# Designing a minibinder for a putative Se/S carrier protein-like domain

The target was a putative Se/S carrier protein-like domain-containing protein from Thermotogota, and the sequence used may represent a single domain of it.

Target sequence: MADTLDLDGLLIISQKEVYEALRILSSESLFTKLFPTPPTVFAGCSISLAMKATDLKKAKEILENNGVKVLKVVYLNKNVIGEFYDCSGY

Starting minibinder, 89 residues: SIQEQYEKVFLLLIPQITKLLKRIQQKLDNGELSKKKIKNKIYVLTMFEENLDIGIKQAKKRGFKKIVKLFKDLKKKIRKLIKKLKRKQ

Computed backbone of the complex, before any changes:
Amino acid sequence: MADTLDLDGLLIISQKEVYEALRILSSESLFTKLFPTPPTVFAGCSISLAMKATDLKKAKEILENNGVKVLKVVYLNKNVIGEFYDCSGY
Amino acid sequence: SIQEQYEKVFLLLIPQITKLLKRIQQKLDNGELSKKKIKNKIYVLTMFEENLDIGIKQAKKRGFKKIVKLFKDLKKKIRKLIKKLKRKQ
Repeated sequence: MADTLDLDGLLIISQKEVYEALRILSSESLFTKLFPTPPTVFAGCSISLAMKATDLKKAKEILENNGVKVLKVVYLNKNVIGEFYDCSGY
Repeated sequence: SIQEQYEKVFLLLIPQITKLLKRIQQKLDNGELSKKKIKNKIYVLTMFEENLDIGIKQAKKRGFKKIVKLFKDLKKKIRKLIKKLKRKQ
């Protein structure tokens, strides 16, 4: 079962749609959390969705099938993402 | 509404960042952070400070004055904690 220690991917989505995207992915049983977008990754959106990198392709397909456009798919060091969620084991 | 969804997304971040700051401060006070861990915390906090600058700009543009104040207050706390961490580095 996925947890915040395993999060190493981001979906960049329009700020108008990021909350709806979170709802859709959660309803599909994909572990997803809101994450502050690093400006070096994408300066136009302050909030993105963190997921396991292995789920990103499926998540993108699900979102696009529901009319939500994914602007960018990004891989990050999981120590960065896990720190935000206060994961033990650093 | 779209405006309410924007506001909700911003509000969800505040408690998460606040919890992060509290836990880092506690670990620092308890002597639980190695020099390597301190370096990682500084990097992460710097990234979140930069994200808050973007969030403040966006919240100002949308007229979310309460969120602007809350983000500015968080930014001050982040900067203070970064300074404390750098002294221990």

The site on the target included the strand residues Leu34, Phe35, Pro36 and Ile47. Target helices contributed Val18, Tyr19, Glu83, Phe84 and Tyr85, and its loops supplied Gln15, Lys16, Thr37 to Pro39, Ala43 to Ser46, and Asp86.

A script chose the edits, all in the binder, and each variant was built from and compared with the working design, the best one so far. Every structure and every gain, loss or neutral effect described here was estimated by computation, not measured.

## The binder's helices 1 and 2

The starting design could not be placed reliably on the target, so its residues had no assignable contacts. The first variant carried Lys19→Arg/Arg23→Glu/Ile24→Met, all in helix 1. It scored about level with the working design and was not kept. Despite the charge reversal at position 23, its placement remained uncertain.

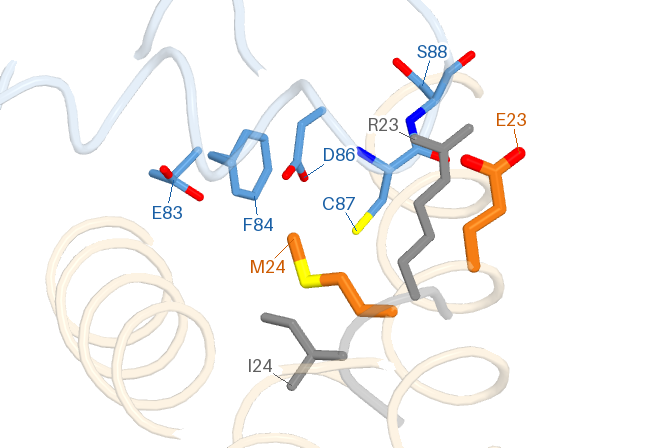
Arg23→Glu/Ile24→Met, with old side chains in gray, new ones in orange, and target residues including Glu83, Phe84 and Asp86 in blue. These views use one predicted model apiece and draw its polar contacts as dashes; the text goes by what most predictions agree on, which may be fewer bonds.

Gln16→His/Tyr43→Ile put an imidazole ring on helix 1 and removed an aromatic ring from helix 2. The pair was predicted to be damaging, and there was no dependable model of the complex to show why.

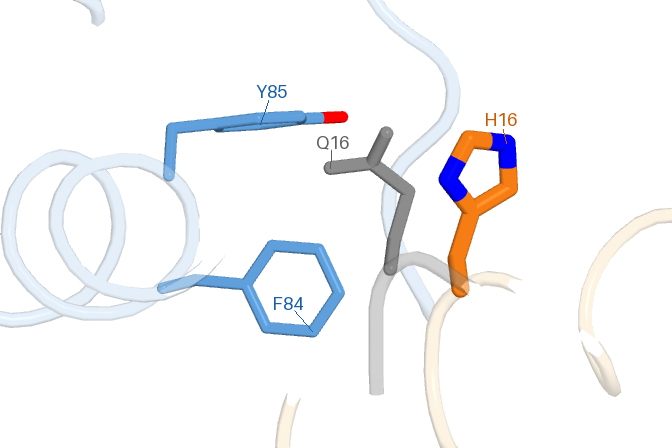
Gln16→His with target Phe84 and Tyr85.

Tyr6→Arg/Ile24→Glu/Glu50→Phe introduced charges into helix 1 and an aromatic side chain into helix 2. This variant scored below the working design and found no clear orientation. Replacing isoleucine with a charged residue may have disturbed the binder's own packing, although that edit was not tested alone.

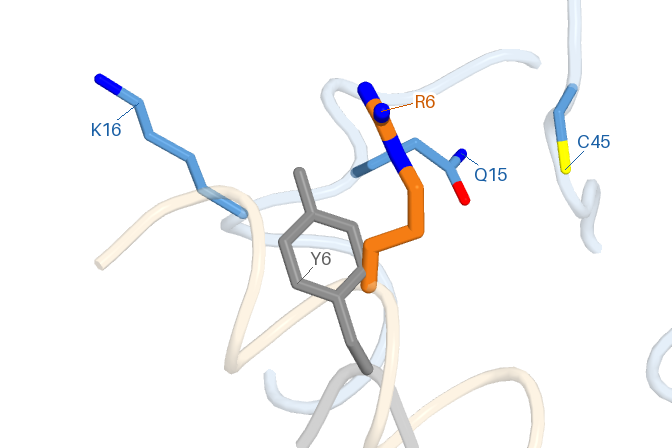
Tyr6→Arg with target Gln15, Lys16 and Cys45.

Gln5→Ile/Phe48→Arg made a polar position in helix 1 hydrophobic and a hydrophobic position in helix 2 charged. The exchange was predicted to be damaging, with the contacts again unresolved.

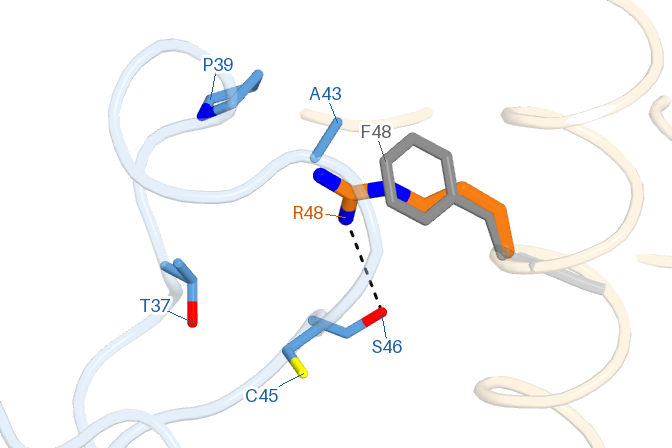
Phe48→Arg, with the old binder superimposed on the new pose, and target Thr37, Pro39 and Ser46.

Gln16→Phe/Ile17→Val enlarged one side chain in helix 1 and shortened its neighbour. The result scored below the working design, and the geometry was too uncertain to implicate either edit.

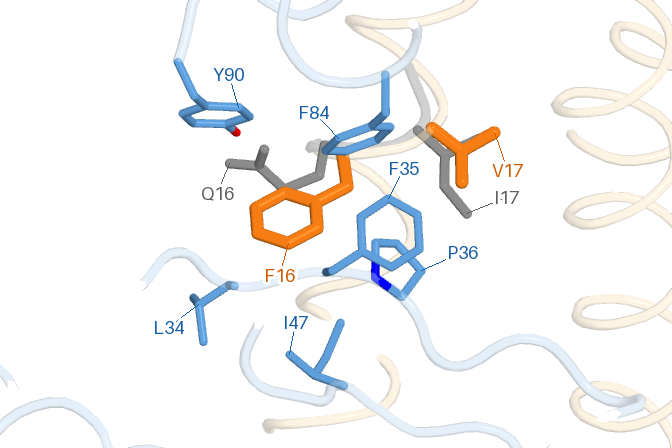
Gln16→Phe/Ile17→Val, with the old binder superimposed on the new pose, and target Leu34, Pro36, Ile47 and Phe84.

Lys19→Arg/Gly55→Asn preserved a positive charge in helix 1 and added a small amide to helix 2. These edits were predicted to be tolerated, but they produced no defined binding mode and were not retained.

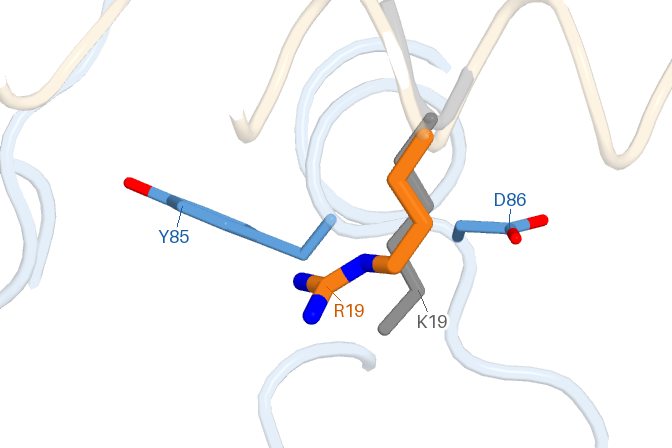
Lys19→Arg with target Tyr85 and Asp86.

Lys8→Trp/Gln16→Arg/Glu50→Gln placed an indole and a guanidinium group on helix 1 and neutralized an acid on helix 2. The variant scored below the working design, with no reliable contacts to explain the drop.

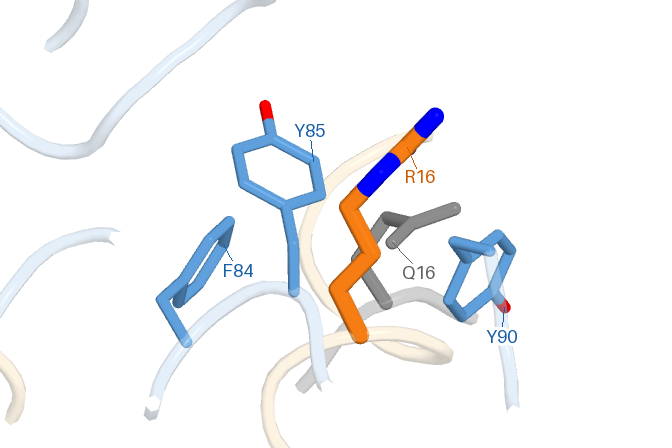
Gln16→Arg with target Phe84, Tyr85 and Tyr90.

Leu12→Val/Lys41→Ala shortened a side chain on each of these helices. The combination was predicted to be damaging. Valine's lower helix propensity may have contributed, but the interface remained undefined.

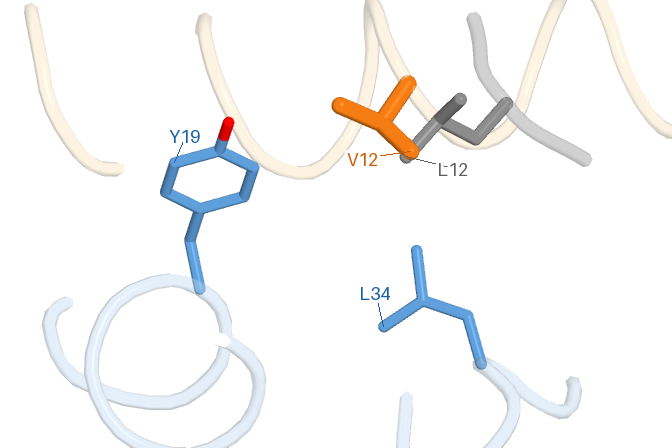
Leu12→Val with target Tyr19 and Leu34.

Phe10→Val/Gly55→Leu removed bulk from helix 1 and added it to helix 2. It scored about the same as the working design and was no more securely placed, so the starting sequence stayed in use.

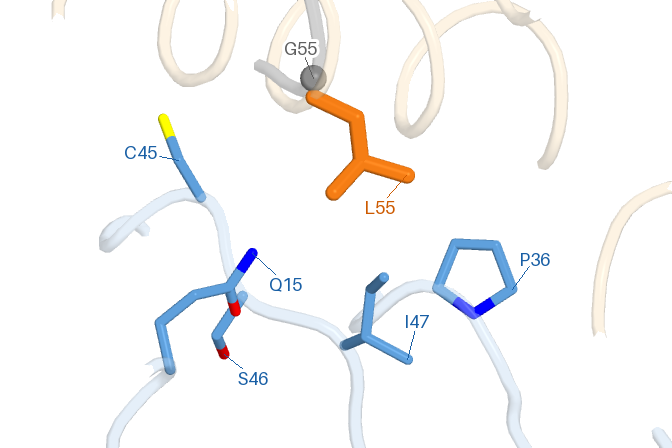
Gly55→Leu with target Pro36, Cys45, Ser46 and Ile47.

## Positions 16 to 23 of helix 1

Gln16→Phe/Arg23→Lys/Glu50→Gly combined a new aromatic ring and a conservative exchange in helix 1 with a glycine in helix 2. It scored below the working design and had no trustworthy pose. Glycine can destabilize a helix, but the effects of these edits could not be separated.

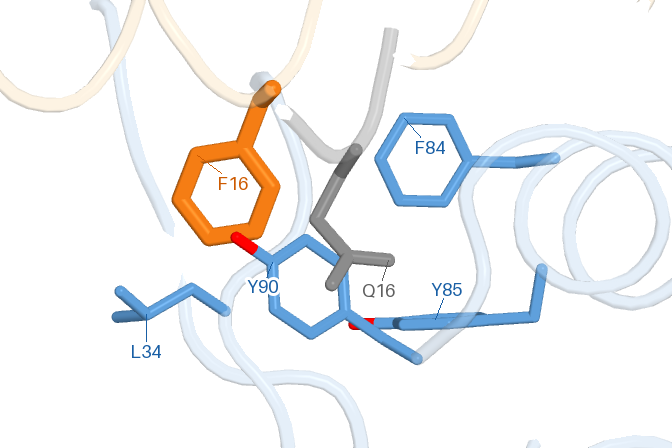
Gln16→Phe with target Leu34, Phe84, Tyr85 and Tyr90.

Gln16→Glu/Leu20→Phe placed an acid and an aromatic ring one turn apart on helix 1. It scored far above the working design and replaced it, and the binder now had a well-defined predicted position. Glu16 lay against target Phe84 and Tyr85, while Phe20 met target Glu83 and Phe84.

Aromatic packing between Phe20 and target Phe84 plausibly helped anchor the helix, with the methylene groups of Glu16 covering more of the same patch. Because the edits arrived together, neither could be given the credit alone.

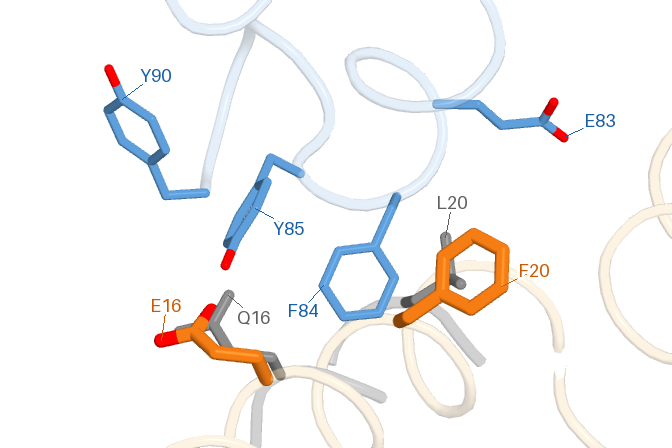
Gln16→Glu/Leu20→Phe with target Glu83, Phe84, Tyr85 and Tyr90.

## The target's strands and adjoining loops

The next variant carried Val9→Ile/Leu13→Ala/Asn51→Gly. On helix 1, Val9 had contacted target Val18, Tyr19, Leu34 and Ile47, and Leu13 had rested against target Leu34, Pro36, Ile47 and Phe84. On helix 2, Asn51 had touched target Pro36 and Ser46 and formed hydrogen bonds to the target backbone at Thr37 and Ser46.

The edits were predicted to be severely damaging, and the binder could no longer be placed with confidence. Alanine probably left the hydrophobic centre underfilled, while glycine had no side chain to continue the hydrogen bonding. Crowding by the larger Ile9 was also possible.

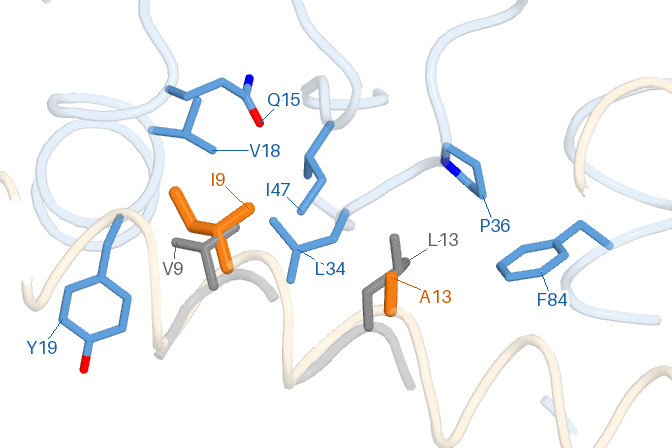
Val9→Ile/Leu13→Ala, with the variant superimposed on the earlier design's pose, and target Tyr19, Leu34, Pro36, Ile47 and Phe84.

Asn51→Ala/Ile54→Val changed the same hydrogen-bonding asparagine, along with a helix 2 isoleucine that had contacted target Pro39, Ala43 and Ser46. This variant scored below the working design. Ala51 only grazed the target and lacked the hydrogen bonds to its backbone, while Val54 retained packing only with target Ser46. The shorter side chains probably left these loops less well covered and their backbone groups without a polar partner.

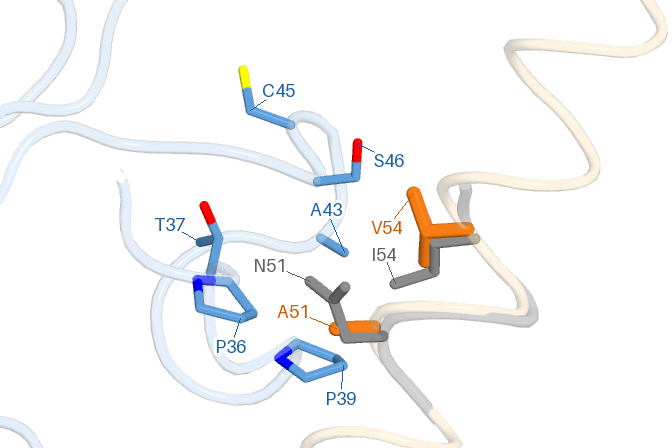
Asn51→Ala/Ile54→Val with target Pro36, Thr37, Pro39, Ala43 and Ser46.

## The acidic edge

Lys41→Pro/Glu50→Lys altered helix 2, where Lys41 had formed a salt bridge with target Glu83 and Glu50 had only brushed target Pro39. The pair was predicted to be tolerated, and the working design stayed as it was.

Pro41 contacted target Glu83 and Tyr90. The salt bridge at this position disappeared, as did those from binder Arg23 and Lys27 to target Asp86. Meanwhile, binder Asn40 gained a hydrogen bond to target Glu83, and binder Arg23 and Tyr43 reached target Cys87 and Val80, respectively. The new contacts may have compensated, or the salt bridges may have contributed little, as is common when water competes for charged groups.

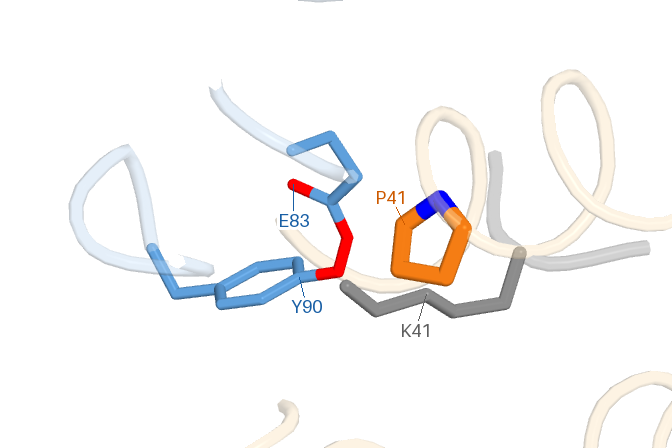
Lys41→Pro with target Glu83 and Tyr90.

## Around target Tyr19, Ser46 and Ile47

Val9→Ala/Phe10→Trp changed adjacent residues in helix 1. Val9 had sat against target Val18, Tyr19, Leu34 and Ile47, and Phe10 against target Ile47. The variant was predicted to be advantageous and became the working design.

Ala9 made only light contact, whereas Trp10 extended across target Cys45, Ser46 and Ile47. Elsewhere, binder Leu13 gained contact with target Phe35 and binder Gln5 formed a hydrogen bond to the backbone of target Glu20, although the bridge from binder Lys27 to target Asp86 was lost. The broad indole may have covered the loop better while its smaller neighbour allowed the helix to settle, but neither edit was isolated.

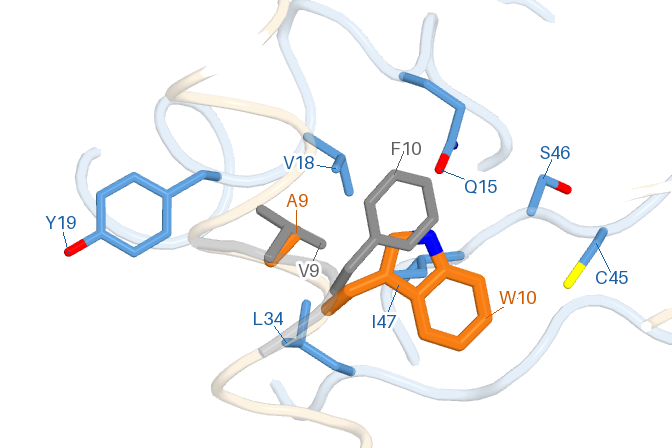
Val9→Ala/Phe10→Trp with target Val18, Tyr19, Leu34, Cys45, Ser46 and Ile47.

Ile2→Lys/Phe48→Val/Gln58→Glu involved both helices. Ile2, on helix 1, had touched target Lys16. On helix 2, Phe48 had scarcely reached target Pro36, and Gln58 had lacked a steady partner. The variant scored above the working design, and all three edits were carried forward.

The binder shifted on the target. Lys2 still touched target Lys16, Val48 packed against target Phe84, and Glu58 formed hydrogen bonds to the backbone and side chain of target Ser46. Binder Lys27 regained its bridge to target Asp86, while binder Trp10 lost contact with target Cys45. A carboxylate is a good acceptor for backbone amides and hydroxyls, so Glu58 may have secured the loop. The smaller Val48 could equally have allowed a better fit, and a contribution from Lys2 could not be excluded.

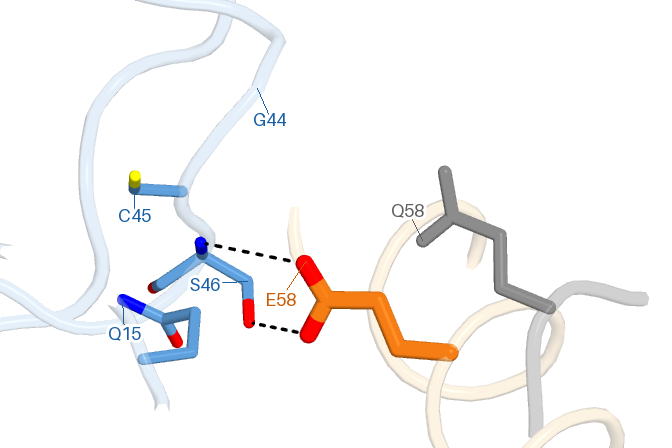
Gln58→Glu with target Gln15, Gly44, Cys45 and Ser46.

Lys8→Ile/Gly55→Met introduced a hydrophobic side chain into each helix. Lys8 had lain against target Tyr19, and Gly55 had made glancing contact with target Ser46. The pair was predicted to be damaging and was set aside.

Ile8 still met target Tyr19, Met55 packed against target Ser46, and binder Tyr6 gained contact with target Lys16. However, binder Trp10 lost its packing with target Ser46, as did binder Leu13 with target Phe84. Methionine may have competed with the tryptophan for space. Asparagine and leucine at position 55 had appeared in tolerated variants, but those lacked both Trp10 and a defined pose. The edit at position 8 could also have been responsible.

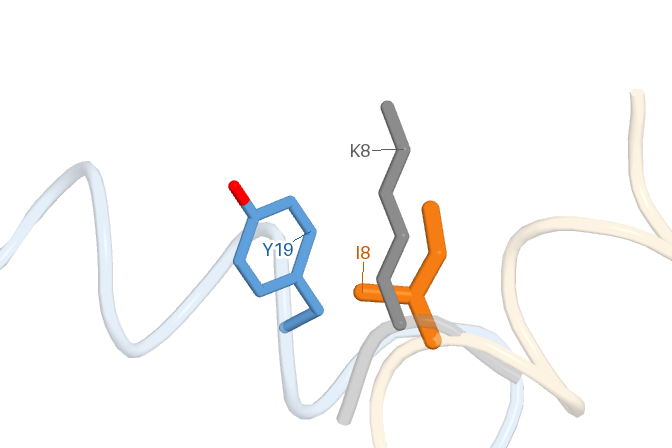
Lys8→Ile with target Tyr19.

## The interface as a whole

The best design combined Ile2→Lys/Val9→Ala/Phe10→Trp/Gln16→Glu/Leu20→Phe/Phe48→Val/Gln58→Glu. It scored far above the starting design, and its interface was predicted with confidence.

Final sequence: SKQEQYEKAWLLLIPEITKFLKRIQQKLDNGELSKKKIKNKIYVLTMVEENLDIGIKEAKKRGFKKIVKLFKDLKKKIRKLIKKLKRKQ

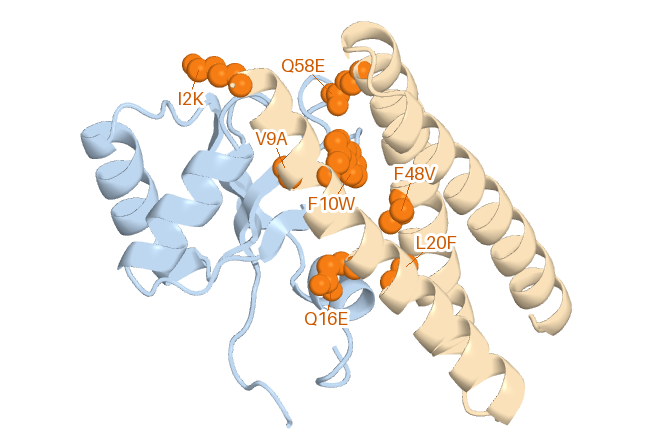
The final complex, with the target in pale blue, the binder in pale orange, and side chains that differ from the start as orange spheres.

The predictions favored a binder that covered the target's hydrophobic strands and the patch around its Phe84. The decisive gain came with glutamate at binder position 16 paired with an aromatic ring at 20, whereas variants carrying histidine, phenylalanine or arginine at 16, always with other edits, scored lower. Binder Leu12 and Leu13 supplied aliphatic packing against the strands, and binder Ile17 and Val48 added to the cover of target Phe84. A small residue at binder position 9 beside tryptophan at 10 was also favored.

At the target's Thr37 and Ser46, the predictions favored polar side chains able to hydrogen-bond to the loop backbone, namely binder Asn51 and Glu58, with Ile54 packing between them along helix 2. Basic residues at binder positions 23, 27 and 41 complemented target Glu83 and Asp86, although their salt bridges appeared replaceable. The combinations to avoid were those that trimmed binder Asn51 together with Leu13 or Ile54, or that put hydrophobic side chains at positions 8 and 55 at the expense of existing packing.